The starting design was a 65-residue minibinder that laid two helices against a DUF6966 domain-containing protein from Mycobacterium avium complex.

Target sequence: MKDDAQMCTAESGNGNANTDNDLEVPADLLGVLDELIDKLPTFDTGTGCQRWVTWLARSRQRIARGDPHGIDELLSAYGGMGSFNDLELNDDLDRLRSRARQIARRTKRELDARDHE

Starting sequence: PPLSEEEEEDISIIAYRIFYELVDRIDEANGLDPNDPETQKKVDEAYKIFDPLLKEFLKILDELQ

The two are predicted to dock like this:
């Protein structure tokens, strides 16, 4: 009789699949993140690149499963000095970085608007 | 003067940046794999505590202005 089965899955609560917190997954954002995660390691502009690849990948996983937490995580990569936004990139990667930020900011504003109205 | 909506957004982004950098450092110090679902579940629990506190803190600051 083996039962620790519920550790990684939270289906027991069931009543409430969290209707208000789930994110409608923005497919265009996931596509942009996939391109960034794929291309950044081959661009290899310095010692900091891999940490941002890891940060992007982790936020992508949360976003893909509909967790709005991932939007805050992704946007946090752009804040402050020494952020992902400060990394020197070629034009193609810079465009992808800007597009990911733009989609994430729009998504965050839509989530916040639901909470205020 | 009270913080504008843009200034509050910028402060929030920096606060989340600090949160995730602290989480990364704590996970690394404990030898936790960031891709392990149990690690990410604990991070999700910490976020659930942090996020509403940050929002409440920003509201208090705005009222003090």
């Amino acid at each position: 009789m083996k039962d620790d089965a519920q550790m990684c899955t939270a289906e027991s609560g069931n009543g409430n699949a969290n209707t208000d917190n789930d994110l409608e997954v923005p497919a265009d954002l996931l596509g942009v993140l996939d391109e960034l995660i794929d291309k950044l390691p081959t661009f290899d502009t310095g010692t900091g690149c891999q940490r941002w690849v890891t940060w992007l990948a982790r936020s992508r996983q949360r976003i893909a499963r509909g967790d709005p937490h991932g939007i805050d995580e992704l946007l946090s990569a752009y804040g402050g000095m020494g952020s992902f936004n400060d990394l020197e990139l070629n034009d193609d990667l810079d465009r992808l970085r800007s597009r990911a930020r733009q989609i994430a900011r729009r998504t965050k504003r839509e989530l916040d608007a639901r909470d205020h109205e | 003067p009270p913080l504008s909506e843009e200034e509050e957004e910028d402060i929030s982004i920096i606060a989340y940046r600090i949160f995730y950098e602290l989480v990364d450092r704590i996970d690394e110090a404990n030898g936790l794999d960031p891709n392990d679902p149990e690690t990410q579940k604990k991070v999700d629990e910490a976020y659930k505590i942090f996020d509403p506190l940050l929002k409440e803190f920003l509201k208090i600051l705005d009222e003090l202005q």

All structures and effects on binding were computed predictions, presumably reasonable but never measured.

On binder helix 1, Arg17 lay against target Trp52 and Trp55 and hydrogen-bonded to the backbone of a glycine-rich loop (Gly79 to Ser83). Binder Glu9, Glu21 and Asp24 paired with target arginines. On helix 2, Gln40, Asp44 and Tyr47 met the target patch around Arg62, His69 and Asp72.

## Trial 1: Position 44

Mutating aspartate 44 to asparagine was expected to reduce affinity greatly. The aspartate had formed salt bridges with target Arg62 and Arg65 and a hydrogen bond to His69. Losing its charge may have mattered, but the variant could not be placed reliably.

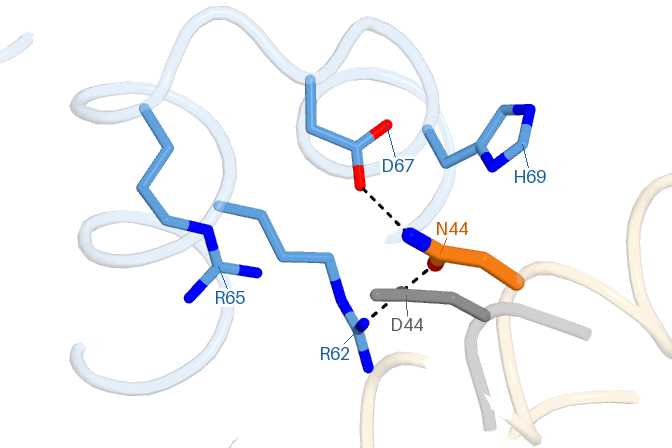
Aspartate 44 to asparagine (old side chain gray, new orange), with target Arg62, Arg65, Asp67 and His69 in blue. Dashes in these pictures mark polar contacts in a single prediction; the text counts only contacts that most of the models share.

## Trial 2: Position 17

A large reduction in affinity was expected from arginine 17 to lysine. Lysine still reached the target loop, bonding to the Met81 backbone, but lost the tryptophan packing and the bonds to Gly79 and Gly82. Positive charge alone apparently could not replace arginine's flat guanidinium group.

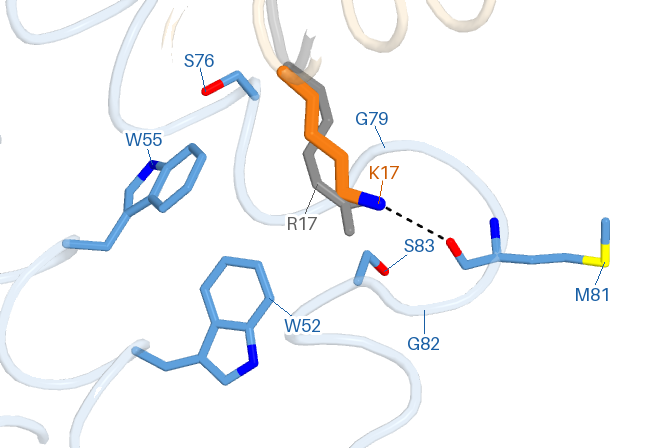
Arginine 17 to lysine, with target Trp52, Trp55, Gly79, Met81 and Gly82.

## Trial 3: Position 41

Lysine 41 to tryptophan was expected to reduce affinity sharply. Neither side chain made lasting target contact from helix 2, and binder Arg17 even gained a backbone hydrogen bond, so the contacts left the loss unexplained.

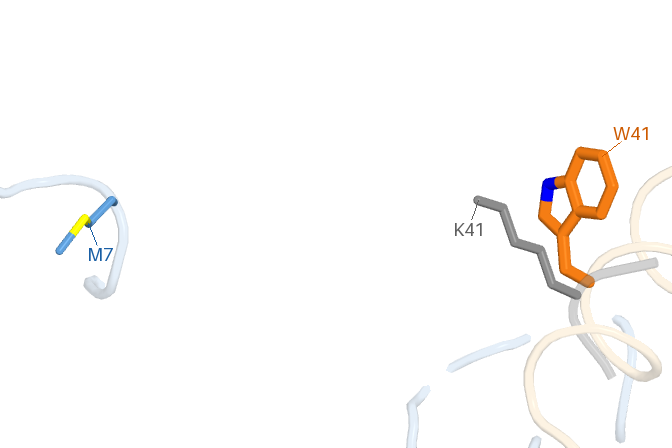
Lysine 41 to tryptophan, with target Met7.

## Trial 4: Positions 14, 16 and 38

Together, isoleucine 14 to threonine, tyrosine 16 to histidine and glutamate 38 to isoleucine were expected to reduce affinity. Histidine lost the tyrosine's packing against target Asp72, while position 14 still only grazed the loop and position 38 stayed out of contact. Binder Glu9 also lost its bridge to target Arg109. No single mutation could be blamed.

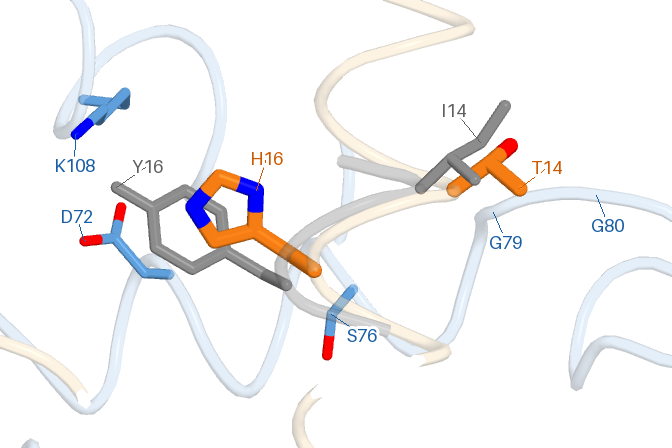
Tyrosine 16 to histidine and isoleucine 14 to threonine, with target Asp72, Ser76, Gly79 and Gly80.

## Trial 5: Position 17

For arginine 17 to histidine, the expectation was greatly reduced affinity. No dependable binding arrangement emerged. The shorter histidine probably could not span the target's tryptophans and loop backbone as arginine had.

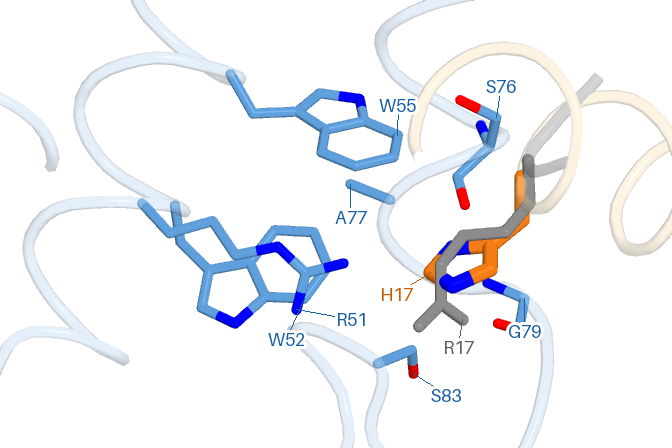
Arginine 17 to histidine, with target Trp52, Trp55, Ser76 and Gly79.

## Trial 6: Position 13

Isoleucine 13 to alanine was expected to enhance affinity, and this variant became the parent sequence for the next trial. Alanine gave up close packing against target Leu75, but binder Ile14 settled against Gly79, Asp10 bridged to Arg101, and Glu5 met Arg109. The smaller side chain may have let helix 1 seat more closely.

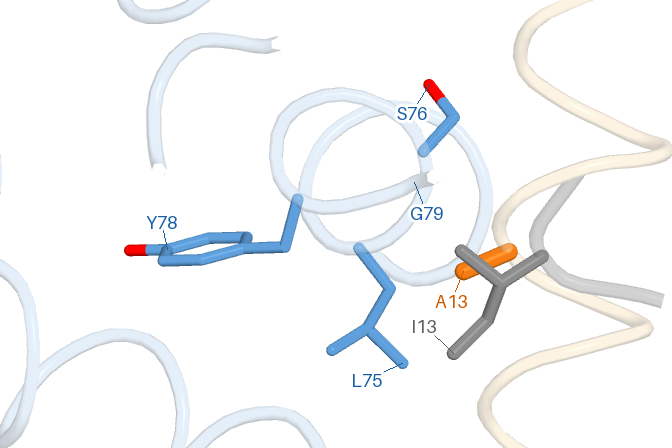
Isoleucine 13 to alanine, with target Leu75, Ser76, Tyr78 and Gly79.

## Trial 7: Position 44

Repeated on the new parent sequence, aspartate 44 to asparagine was expected to reduce affinity. The salt bridges to target Arg62 and Arg65 gave way to glancing contacts with Arg62, Asp67 and His69. In this setting, the lost attraction seemed to outweigh any relief of repulsion from Asp67.

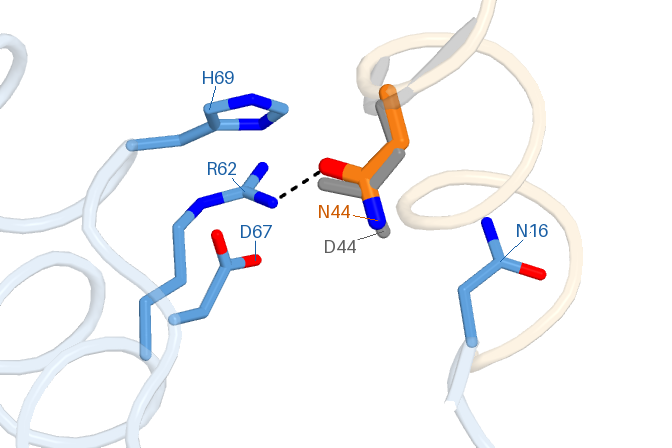
Aspartate 44 to asparagine, with target Arg62, Asp67 and His69 and the old binder overlaid on the new pose.

## Trial 8: Positions 9, 13 and 40

Combining glutamate 9 to arginine, alanine 13 to glutamate and glutamine 40 to aspartate was expected to reduce affinity greatly. Both new acids found target arginines, but binder Arg9 replaced salt bridges to target Arg105 and Arg109 with a like charge beside Arg105. The binder shifted, and its Glu5 and Asp10 lost bridges too. Repulsion and renewed bulk at position 13 were both plausible causes.

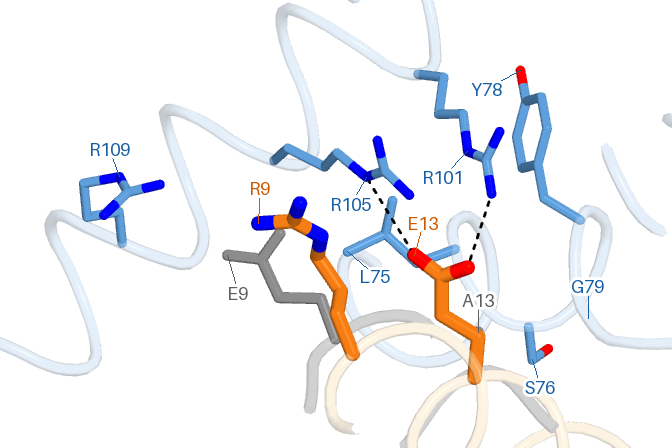
Alanine 13 to glutamate and glutamate 9 to arginine, with target Leu75, Arg101, Arg105 and Arg109.

## Trial 9: Positions 20, 44 and 47

Tyrosine 20 to phenylalanine, aspartate 44 to asparagine and tyrosine 47 to lysine were jointly expected to enhance affinity, and all three entered the parent sequence. Phe20 kept the packing against target Trp55 and Glu73. Lys47 formed a salt bridge with target Asp72 and a hydrogen bond to His69, while Asn44 now hydrogen-bonded to target Arg62 and Asp67. Asparagine had been unfavorable alone, so its fit probably depended on the accompanying mutations.

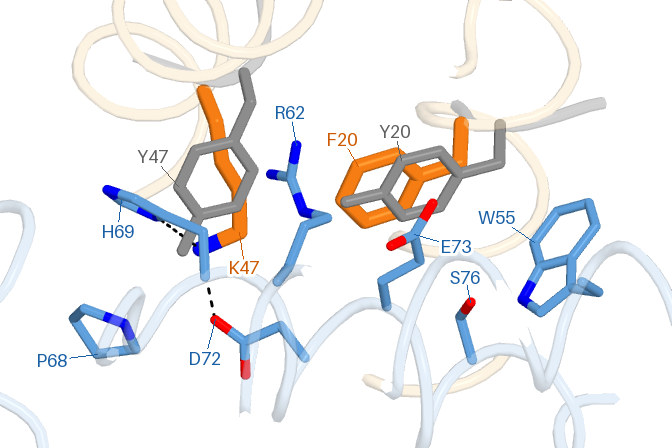
Tyrosine 20 to phenylalanine and tyrosine 47 to lysine, with target Trp55, His69, Asp72 and Glu73.

## Trial 10: Positions 5, 6 and 9

A steep reduction in affinity was expected from glutamate 5 to asparagine, glutamate 6 to aspartate and glutamate 9 to lysine. The variant's placement was uncertain. Glu5 had paired with target Arg109, and Glu9 with Arg105 and Arg109, so removing or reversing their charges likely undermined this end of helix 1.

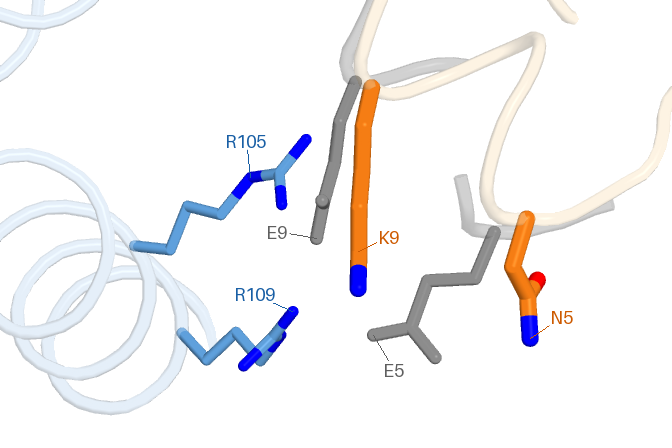
Glutamate 9 to lysine and glutamate 5 to asparagine, overlaid on the earlier pose beside target Arg105 and Arg109.

## Trial 11: Position 46

Alanine 46 to tryptophan was expected to reduce affinity. Neither residue engaged the target consistently, but the binder moved and its Gln40 and Asn44 lost hydrogen bonds to target Arg65 and Arg62, respectively. The bulky ring may have disturbed helix 2 indirectly.

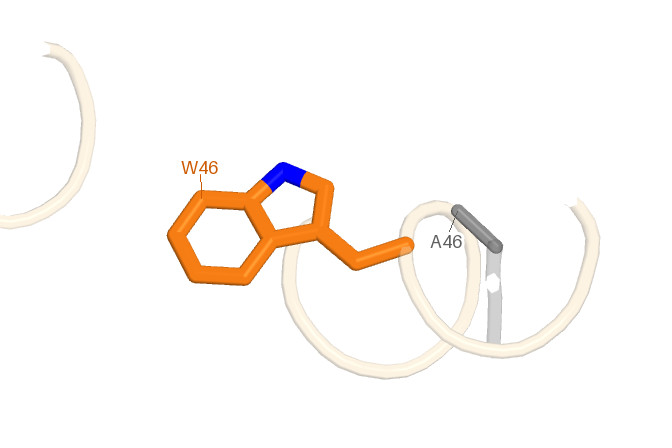
Alanine 46 to tryptophan, with the old binder overlaid on the new pose.

## Trial 12: Positions 14, 33 and 48

Isoleucine 14 to valine, aspartate 33 to asparagine and lysine 48 to glutamate were expected to leave affinity about unchanged, and were not retained. Valine still rested against target Gly79, and binder loop position 33 stayed out of contact. Position 48 traded a salt bridge with target Asp20 for a hydrogen bond and packing with His69, perhaps an even exchange.

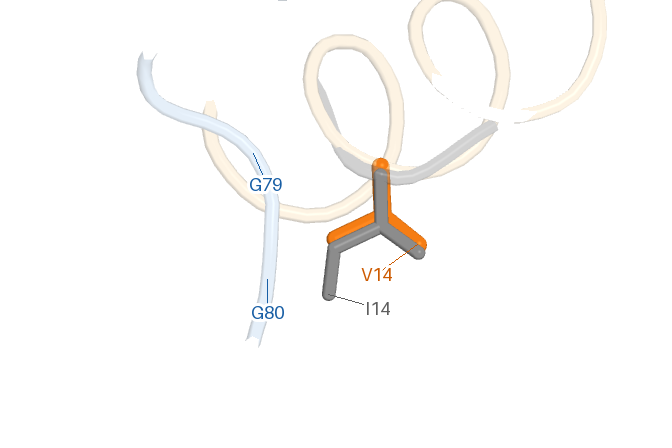
Isoleucine 14 to valine, with target Gly79 and Gly80.

## Trial 13: Position 24

With aspartate 24 to lysine, affinity was expected to be greatly reduced. The salt bridge to target Arg58 vanished and the binder shifted, costing its Arg17 the bonds to target Met81 and Gly82. The acid probably helped hold helix 1 in register.

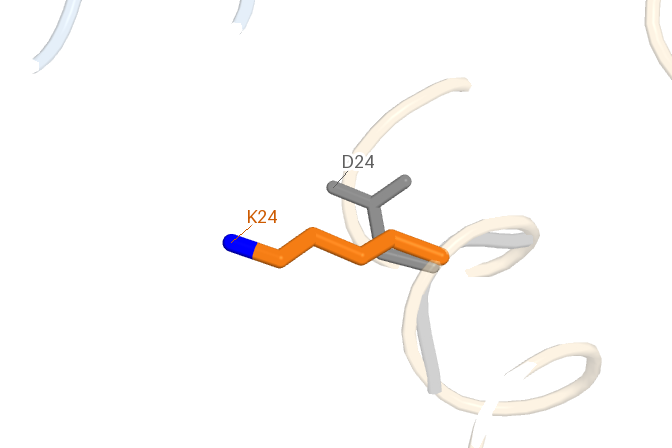
Aspartate 24 to lysine, with the old binder overlaid on the new pose.

## Trial 14: Positions 35, 40 and 47

Asparagine 35 to aspartate, glutamine 40 to glutamate and lysine 47 to tyrosine were together expected to reduce affinity sharply. Position 35 remained peripheral. Glu40 bridged to target Arg62 and Arg65 but sat near the like-charged Asp67, and Tyr47 could only hydrogen-bond and pack with target Asp72. Binder Asn44 lost its hydrogen bonds, again suggesting dependence on its neighbors.

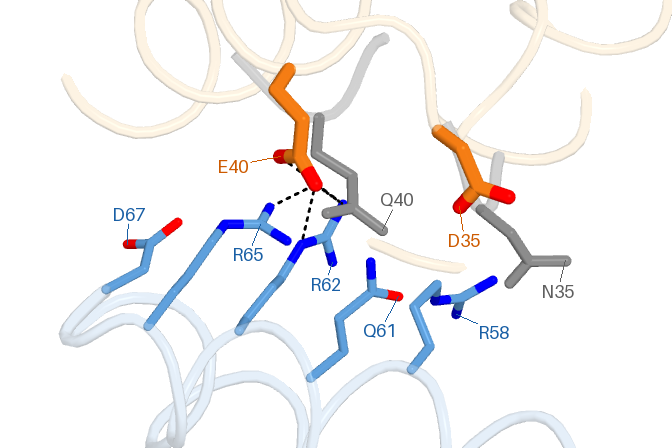
Glutamine 40 to glutamate and asparagine 35 to aspartate, with target Gln61, Arg62, Arg65 and Asp67.

## Trial 15: Positions 16, 37 and 40

Mutating tyrosine 16 to isoleucine, proline 37 to serine and glutamine 40 to glutamate was expected to reduce affinity greatly. Tyr16 had lain against target Asp72, and Gln40 had engaged target Arg62 and Arg65. Without a trustworthy model of the new complex, the cause remained unresolved.

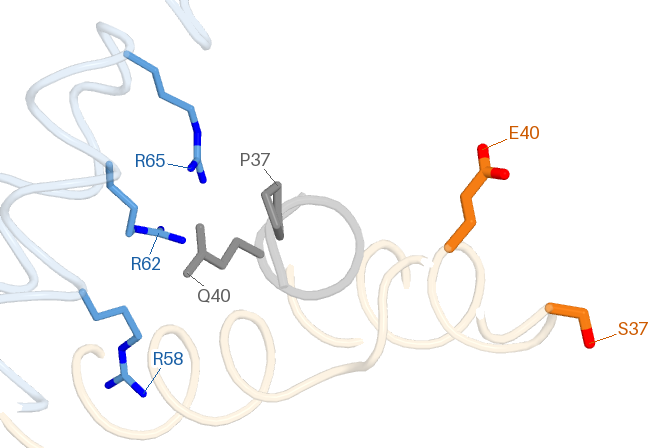
Glutamine 40 to glutamate and proline 37 to serine, overlaid on the earlier pose beside target Arg58, Arg62 and Arg65.

## Trial 16: Positions 16, 34 and 51

For tyrosine 16 to serine, proline 34 to aspartate and aspartate 51 to histidine, a large reduction in affinity was expected. Serine met target Ser76 instead of Asp72, and the other new residues made no lasting contact. Binder Gln40 and Asn44 lost hydrogen bonds to target arginines. Losing the aromatic ring or the loop's rigid proline may have outweighed removing a like charge near target Asp72.

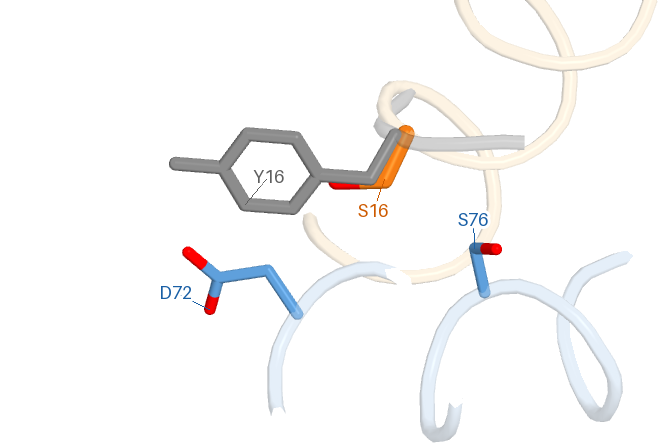
Tyrosine 16 to serine, with target Asp72 and Ser76.

## Final design and target preferences

The best design came from trial 9 and was expected to bind far more strongly than the start. It carried isoleucine 13 to alanine, tyrosine 20 to phenylalanine, aspartate 44 to asparagine and tyrosine 47 to lysine.

Final sequence: PPLSEEEEEDISAIAYRIFFELVDRIDEANGLDPNDPETQKKVNEAKKIFDPLLKEFLKILDELQ

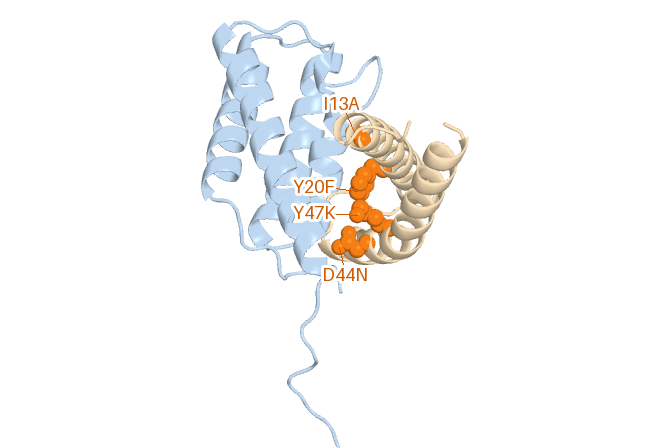
The final complex, with the target pale blue, the binder pale orange and side chains that differ from the start as orange spheres.

The predictions favored acids along binder helix 1, at positions 5, 9, 10, 21 and 24, facing the target's arginines. Between them, they favored arginine at 17 against the glycine-rich loop, a small residue at 13 and an aliphatic one at 14. Aromatic rings at 16 and 20 also appeared suitable, although these positions were changed only in combinations. On helix 2, the preferred set was neutral amides at 40 and 44 for the target's mixed Arg62, Arg65 and Asp67 patch, together with lysine at 47 for target Asp72.

The predictions disfavored lysine or histidine at 17, positive charge at 24 and probably at 9, tryptophan at 41 or 46, and asparagine at 44 without its accompanying mutations. Every combination with an acid at 40 also fared poorly, even when it gained salt bridges.